A binder for this site has to satisfy two kinds of chemistry at once. The target, a polyhydroxyalkanoic acid system protein from a Halobacteriovoraceae bacterium, sets oily side chains beside positively charged lysines and a polar loop backbone. How should a nanobody cover the oily parts while accommodating their polar neighbours?

Target sequence: MDKTIQYDKTANKDEAYEAVKKAITPETIAKFKVSADLDYRDGDKKILAKGKGFELKIDFMEDQLGIDLSLSFMLKPFKPKIIEGLEKQLVRIV

Starting nanobody: QVQLVESGGGLVQAGGSLRLSCAASGSPVSELVMGWYRQAPGKQRELVAAIYGDVPPKYADSVKGRFTLSRDNAKNTVYLQMNSLKPEDTAVYYCNVIFSSEYWGQGTQVTVSS

Computed backbone of the complex, before any changes:
């Protein structure tokens, strides 16, 4: 688990999952100049994003979500700055 | 939309130098994870250098110490300074936004002769 974010604007994992699902769409990731295949797992309350050189997993738990970011070897040093940017966007939502 | 134009390739003898340019429009390069890739005949495209924000640029092991990546935000351009060139550096060089599959240009050919 690279980062966890406590829910603040949402009451539970169902609300948080739906809020993030609406925010992370093919349209919004293209706005950040990223190409990824999105997998919304409604039953497990998980969101997976896979692209060239990265895989992002968001797990929705009872009172928080968890972020796991996998990067190709050469890009790993950028992970802290990428995680910081993700956190800034997600805290506005959940 | 982001458009990227590579330039600066050419024919050079081993031990020589070239500077590649990647001129961008449609988005500030300062806000993007920018990279240089290369593709030699019969090989897969490989990432050779990357720059993002204020993080020090990163390089593939095969080019460390010989290639230097820099960014000029006023010109919205990324540069790859290639020194001590070797025949195995011969490839088409492309710039792109890392994590994107969309903005590939025609590339610029670098040919290093013995």
């Amino acid at each position: 688990m690279d980062k966890t974010i406590q829910y603040d604007k949402t009451a539970n994992k169902d609300e948080a999952y739906e809020a993030v699902k609406k925010a992370i769409t093919p349209e919004t990731i293209a706005k950040f100049k990223v190409s990824a295949d999105l997998d919304y797992r409604d039953g497990d309350k998980k969101i997976l994003a896979k692209g060239k050189g990265f895989e992002l997993k968001i797990d929705f738990m009872e009172d928080q979500l968890g972020i796991d970011l996998s990067l190709s070897f050469m890009l790993k040093p950028f992970k802290p700055k990428i995680i910081e940017g993700l956190e800034k966007q997600l805290v506005r939502i959940v | 939309q982001v458009q990227l134009v590579e330039s600066g390739g050419g024919l050079v003898q081993a031990g020589g130098s070239l500077r590649l340019s990647c001129a961008a429009s449609g988005s500030p390069v300062s806000e993007l994870v920018m990279g240089w890739y290369r593709q030699a005949p019969g090989k897969q495209r490989e990432l050779v250098a990357a720059i993002y924000g204020d993080v020090p640029p990163k390089y593939a092991d095969s080019v460390k110490g010989r290639f230097t990546l820099s960014r000029d935000n006023a010109k919205n351009t990324v540069y790859l300074q290639m020194n001590s060139l070797k025949p195995e550096d011969t490839a088409v060089y492309y710039c792109n936004v890392i994590f994107s599959s969309e903005y590939w240009g025609q590339g610029t050919q670098v040919t290093v002769s013995s």

All structures and binding outcomes here are computed, and none has been tested by experiment. Residues are numbered sequentially along each chain, not by an antibody scheme. Every substitution is in the nanobody, whose binding loops are CDR1 to CDR3, and each variant is compared with its parent, the best design so far.

## Tyr52Arg and Ser100Ile

In CDR2, Tyr52 lies against the target's helical Phe78, Lys81 and Ile82, while Ser100 in CDR3 grazes the target's Lys33 and Ser35. Is predicted binding preserved, improved or reduced by Tyr52Arg with Ser100Ile?

Greatly reduced, and the model cannot place the variant reliably. Arginine may suffer from bringing positive charge near the target's Lys81, though either substitution could be responsible.

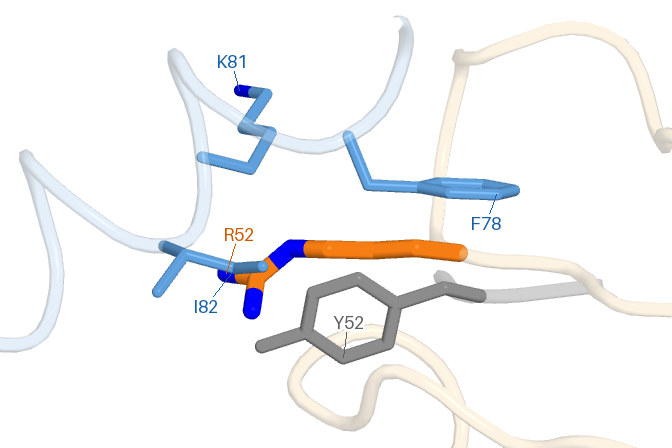
Tyr52Arg beside the target's Phe78, Lys81 and Ile82, with the old side chain gray, the new one orange and the target's residues blue. Only one of the repeated predictions is pictured each time, with dashes for its possible hydrogen bonds; some don't hold up in repeat predictions, and the text doesn't count them.

## Tyr52Asn, Val97Ile and Ser100Tyr

This variant changes the same two positions, plus Val97 in CDR3, which brushes the target's Lys33. Do Tyr52Asn, Val97Ile and Ser100Tyr enhance predicted affinity?

No, they diminish it, and the binding geometry is uncertain. Asparagine probably covers the helix less well than a ring does, but its effect is not isolated.

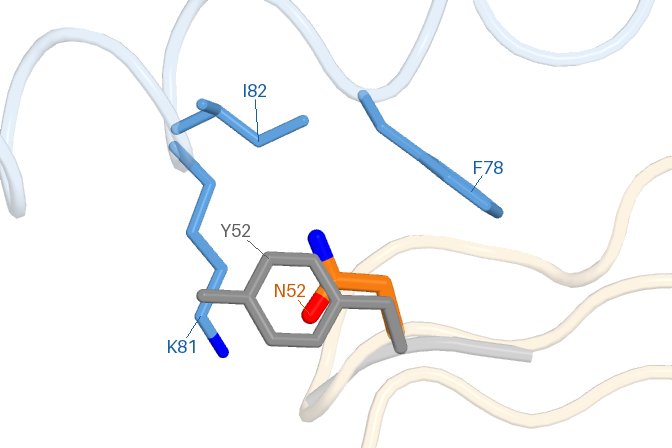
Tyr52Asn with the target's Phe78, Lys81 and Ile82.

## Lys58Met and Phe99His

Lys58 in CDR2 rests on the target's Met74, Pro77 and Phe78. Phe99 in CDR3 nestles among the target's Val34, Phe54, Leu71, Leu75 and Ile82, and forms a backbone hydrogen bond with its Ser35. Do Lys58Met and Phe99His loosen the predicted hold?

Yes, severely, leaving no trustworthy placement. Polar histidine in such oily surroundings is the likelier culprit.

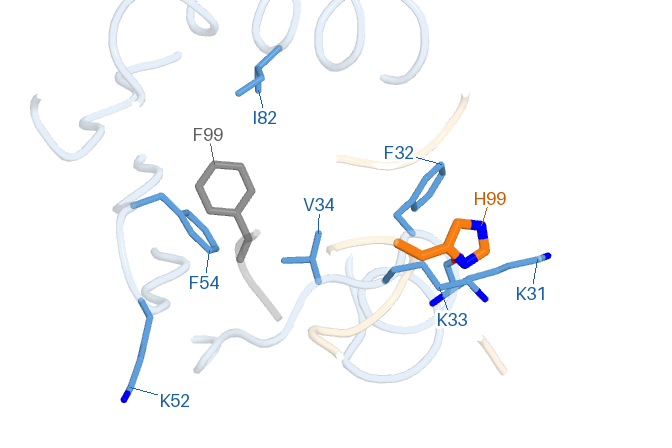
Phe99His, laid onto the parent's pose, with the target's Lys31, Phe32, Lys33, Val34, Lys52, Phe54 and Ile82.

## Tyr59Phe and Phe99Ala

Tyr59 in CDR2 only skims the target's Met74, whereas Phe99 sits in the hydrophobic cluster. What happens to predicted binding with Tyr59Phe and Phe99Ala?

It falls sharply, with no dependable pose. Alanine would leave the ring's space largely empty, which probably matters more than the hydroxyl lost from the nanobody's position 59.

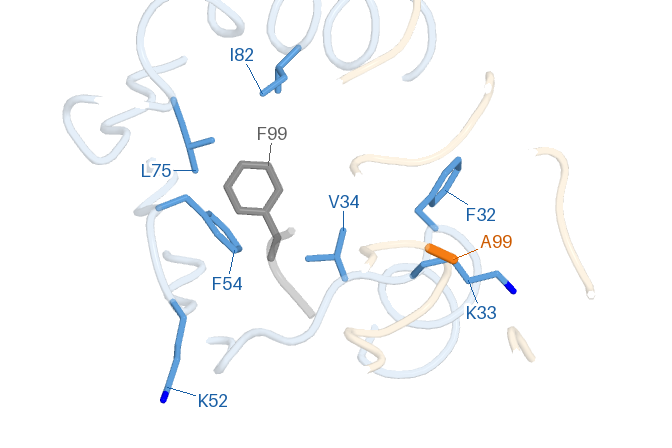
Phe99Ala, laid onto the parent's pose, with the target's Phe32, Lys33, Val34, Lys52, Phe54, Leu75 and Ile82.

## Ser101Thr

Ser101 in CDR3 hydrogen-bonds to the target's Ser35, partly through backbone. Is Ser101Thr predicted to have higher affinity than the parent?

Yes, and it becomes the new parent. Threonine keeps the hydrogen bonding and also packs against the target's Ser35, plausibly thanks to its extra methyl group. Elsewhere, the nanobody's Asn96 gains a hydrogen bond to the target's Lys52.

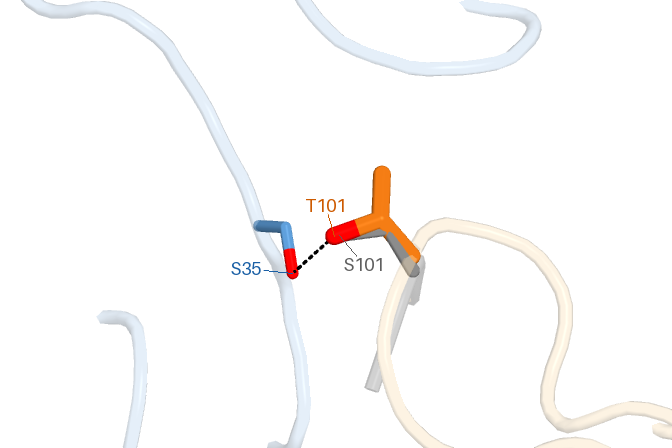
Ser101Thr beside the target's Ser35.

## Ser100Tyr

Ser100 now lightly touches the target's Lys33, Ser35 and Lys52. Does Ser100Tyr, on its own, weaken the modelled grip?

Yes, so serine stays. Tyrosine spreads over the target's Ala30, Lys33, Val34 and Ser35, but the nanobody pays for it: Thr101 loses its backbone hydrogen bond to target Ser35, Asn96 its bond to target Lys52, and Phe99 its packing on target Val34. The bulky ring seems to gain contact by unsettling its neighbours.

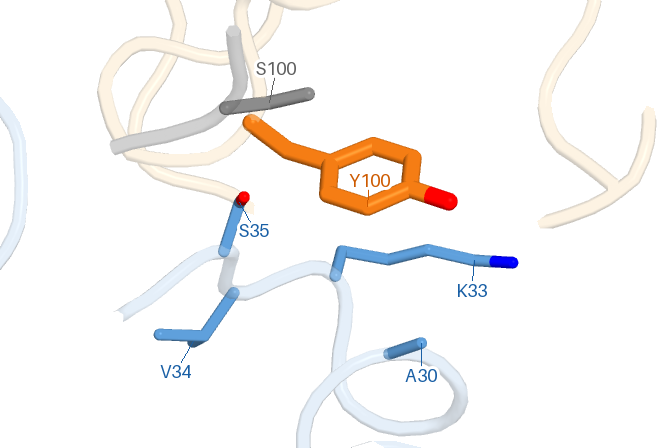
Ser100Tyr with the target's Ala30, Lys33, Val34 and Ser35.

## Leu32Tyr and Tyr59Lys

Leu32 in CDR1 leans on the target's Lys33, and Tyr59 skims its Met74. Is computed binding kept, raised or lowered by Leu32Tyr with Tyr59Lys?

Lowered by a wide margin, and the complex is no longer convincingly modelled. Tyrosine may crowd the target's loop, but the old contacts do not settle the cause.

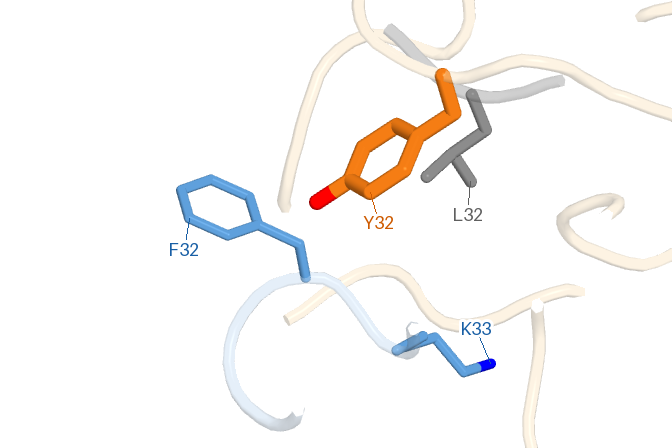
Leu32Tyr near the target's Phe32 and Lys33.

## Ala50Val, Tyr52Asp and Ile98Leu

Ala50 in CDR2 joins Tyr52 against the target's Phe78, and Ile98 in CDR3 meets the target's Leu75. Do Ala50Val, Tyr52Asp and Ile98Leu raise the expected affinity?

No, it drops steeply, and no clear pose emerges. Aspartate could in principle pair with the target's Lys81, but it gives up the ring that covers the helix. The two changes of hydrophobic shape may also contribute.

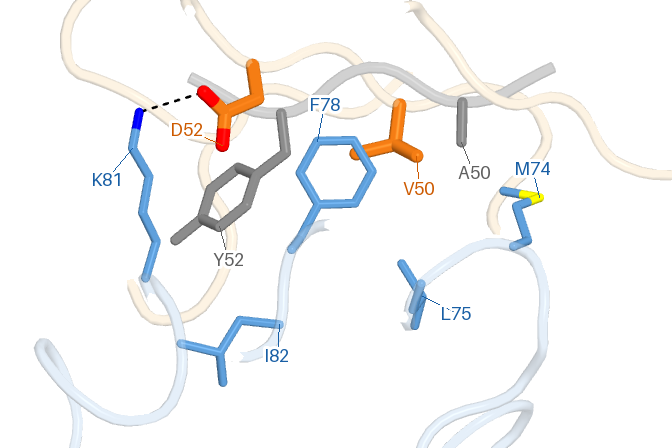
Tyr52Asp and Ala50Val with the target's Met74, Leu75, Phe78, Lys81 and Ile82.

## Ile98Lys and Tyr103Ser

Ile98 packs against the target's Leu75, and Tyr103 in CDR3 against its Lys33. Do Ile98Lys and Tyr103Ser reduce the predicted hold?

Yes, drastically, and the variant has no reliable placement. One substitution puts charge against a leucine and the other removes a ring from a lysine's hydrocarbon stem, so both are plausible causes.

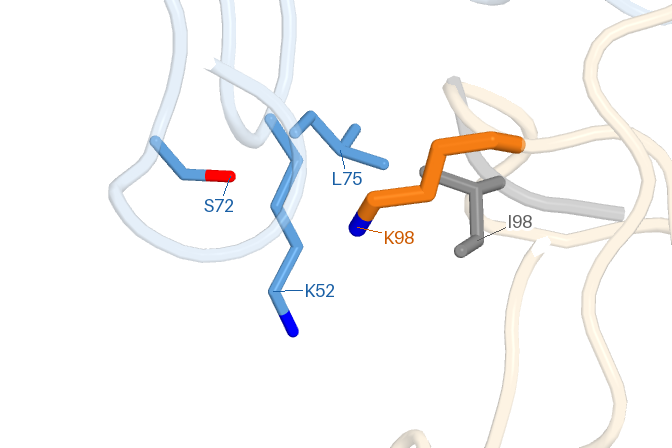
Ile98Lys with the target's Lys52, Ser72 and Leu75.

## Ser27Lys, Gly53Gln and Phe99Leu

Ser27 in CDR1 brushes the target's Lys33, Gly53 in CDR2 brushes its Lys81, and Phe99 occupies the hydrophobic cluster. How does predicted binding respond to Ser27Lys, Gly53Gln and Phe99Leu?

It is much reduced, with the pose in doubt. Leucine is oily but may fill the space less well than a flat ring. Added charge near the target's Lys33, or bulk near its Lys81, could hurt too.

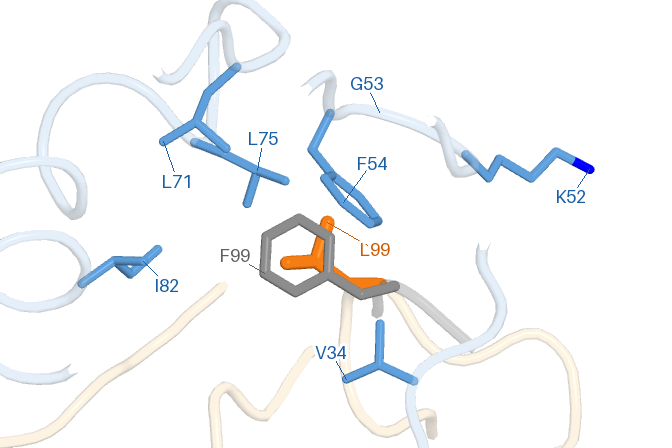
Phe99Leu among the target's Val34, Lys52, Gly53, Phe54, Leu71, Leu75 and Ile82.

## Asn96Tyr

Asn96 in CDR3 hydrogen-bonds to the target's Lys52. Does Asn96Tyr enhance computed affinity?

No, it diminishes it, and asparagine stays. Tyrosine finds no lasting contact with the target, although the nanobody's Phe99 now reaches the target's Gly53. The lost bond may contribute, as may the difficulty of housing a larger side chain.

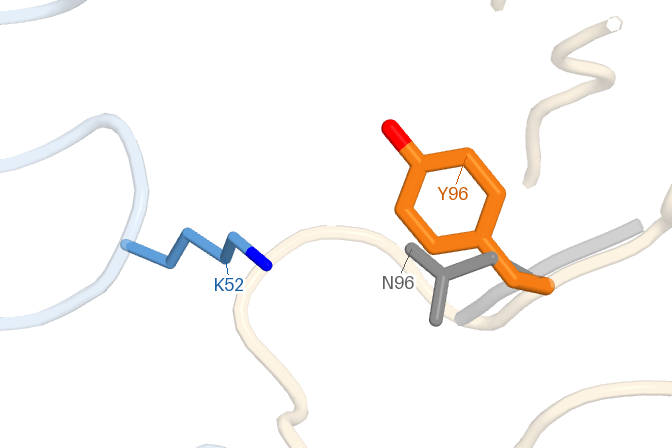
Asn96Tyr near the target's Lys52.

## Gly53Ala, Lys58Gln and Tyr103Phe

In the parent, Gly53 grazes the target's Lys81, Lys58 lies on its Pro77 and Phe78, and Tyr103 on its Lys33. Do Gly53Ala, Lys58Gln and Tyr103Phe loosen the modelled hold?

No, it becomes firmer, and all three are carried forward. Ala53 packs against the target's Lys81, Gln58 adds the target's Met74 to its contacts, and Phe103 stays on the target's Lys33. Closer packing and less positive charge may help, but no single substitution can be credited.

The gain comes even though the nanobody's Val55 loses contact with target Lys81 and Asn96 loses its bond to target Lys52, which therefore looks dispensable.

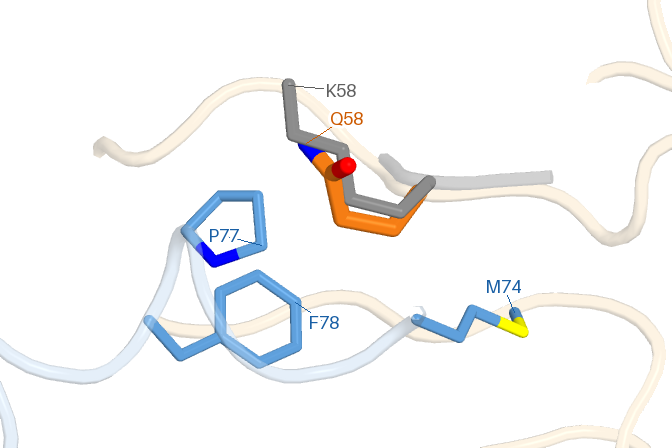
Lys58Gln with the target's Met74, Pro77 and Phe78.

## Ile51Val, Tyr52Lys and Phe99Tyr

Ile51 in CDR2 just reaches the target's Phe78, Tyr52 covers the helix, and Phe99 sits in the hydrophobic cluster. Do Ile51Val, Tyr52Lys and Phe99Tyr preserve, improve or reduce predicted binding?

They reduce it greatly, and the model is unsure where the nanobody sits. A lysine near the target's Lys81 and a hydroxyl among its oily residues could each be costly.

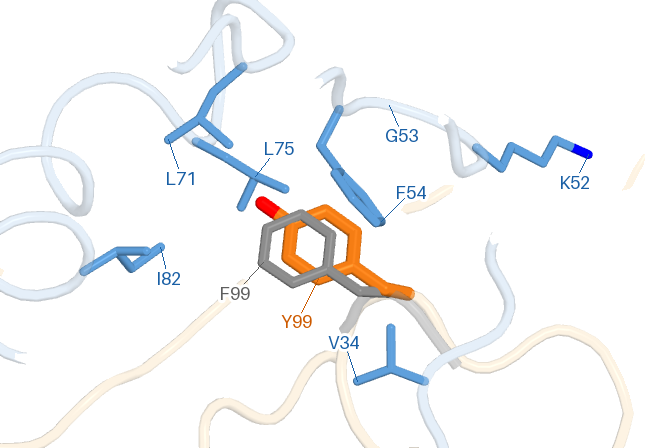
Phe99Tyr among the target's Val34, Lys52, Gly53, Phe54, Leu71, Leu75 and Ile82.

## Ser27Thr and Val33Ile

In CDR1, Ser27 brushes the target's Lys33 and Val33 rests on its Phe78. Do Ser27Thr and Val33Ile give higher predicted affinity?

Yes, and both pass into the new parent. Thr27 remains marginal, while Ile33 reaches the target's Ile82 as well as Phe78. That added hydrophobic contact is the likelier explanation, though it is not tested alone.

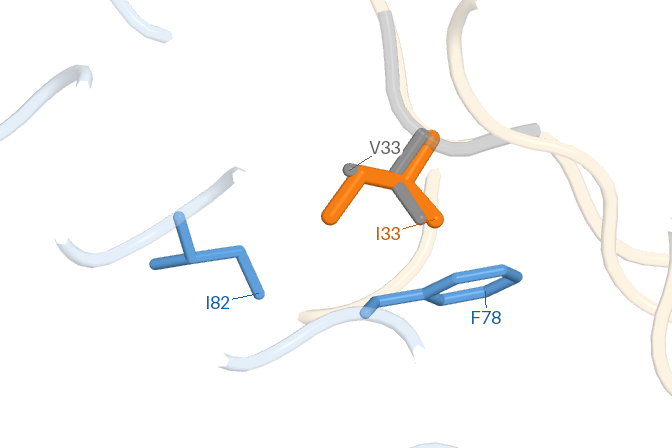
Val33Ile with the target's Phe78 and Ile82.

## Leu32Val

Leu32 still leans on the target's Lys33. Does Leu32Val weaken the predicted grip?

No, it is about the same, and the parent keeps leucine. The shorter valine only grazes that lysine, suggesting that this packing contributes little.

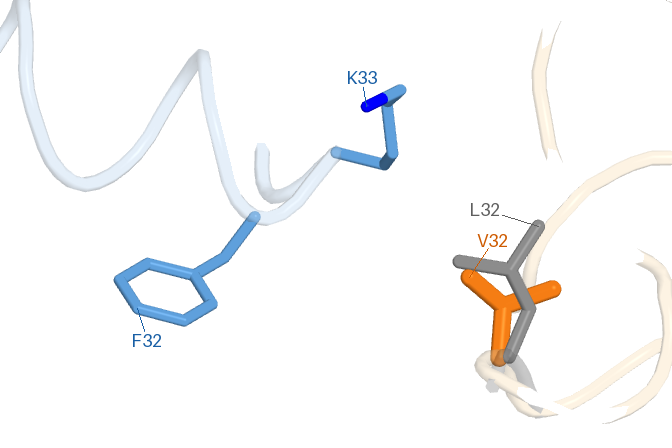
Leu32Val near the target's Phe32 and Lys33.

## Ala53Val, Phe99Tyr and Ser100Lys

Ala53 packs against the target's Lys81, and Ser100 skims its Lys33 and Ser35. Phe99 bonds to the backbone of the target's Ser35 and lies among its Phe54, Leu71, Leu75 and Ile82. What becomes of predicted binding with Ala53Val, Phe99Tyr and Ser100Lys?

It is far weaker, with no credible pose. A buried hydroxyl is again a suspect, along with added bulk and a positive charge beside the target's Lys33.

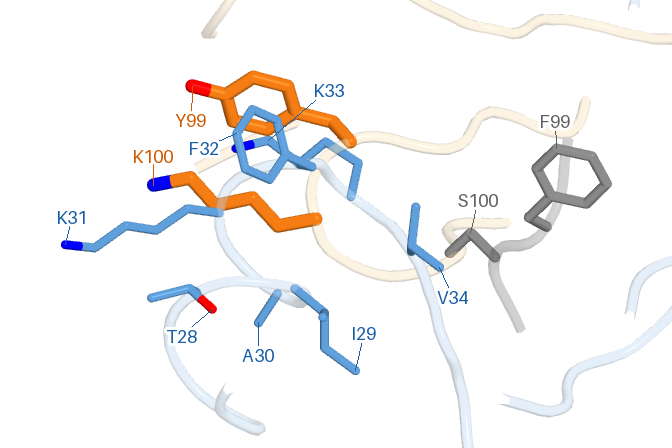
Phe99Tyr and Ser100Lys, laid onto the parent's pose, with the target's Thr28, Ile29, Ala30, Lys31, Phe32, Lys33 and Val34.

## What this target wants

The best design carries Ser27Thr, Val33Ile, Gly53Ala, Lys58Gln, Ser101Thr and Tyr103Phe. It is predicted to bind far better than the starting nanobody, with a confidently modelled interface.

Its sequence: QVQLVESGGGLVQAGGSLRLSCAASGTPVSELIMGWYRQAPGKQRELVAAIYADVPPQYADSVKGRFTLSRDNAKNTVYLQMNSLKPEDTAVYYCNVIFSTEFWGQGTQVTVSS

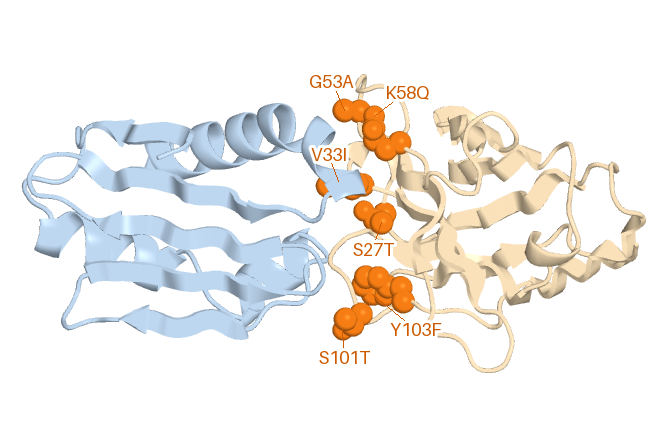
The whole final complex, with the target pale blue, the nanobody pale orange and side chains that differ from the start as orange spheres.

The predictions favor two aromatic anchors on the nanobody: Phe99 among the target's Phe54, Leu71, Leu75 and Ile82, and Tyr52 against its Phe78 and Lys81. Every variant replacing either fares worse, although each also carries other substitutions.

Around these, the models favor hydrophobic packing. The nanobody's Ile33, Ala50 and Val55 surround target Phe78, its framework Leu47 and Ile98 meet target Leu75, and its Val2, Leu32 and Phe103 lie against target Lys33. Uncharged Gln58 spans target Met74, Pro77 and Phe78.

At the polar edges, they favor Thr101 hydrogen-bonding to target Ser35, and small Ala53 against target Lys81, which also forms a salt bridge with the nanobody's unchanged Asp54.

The predictions argue against tyrosine at nanobody positions 96 and 100 and, less certainly, against polar or smaller replacements for the anchors and added positive charge near the target's lysines. They favor modest changes that extend packing while leaving the anchors and the hydrogen bonds to target Ser35 intact.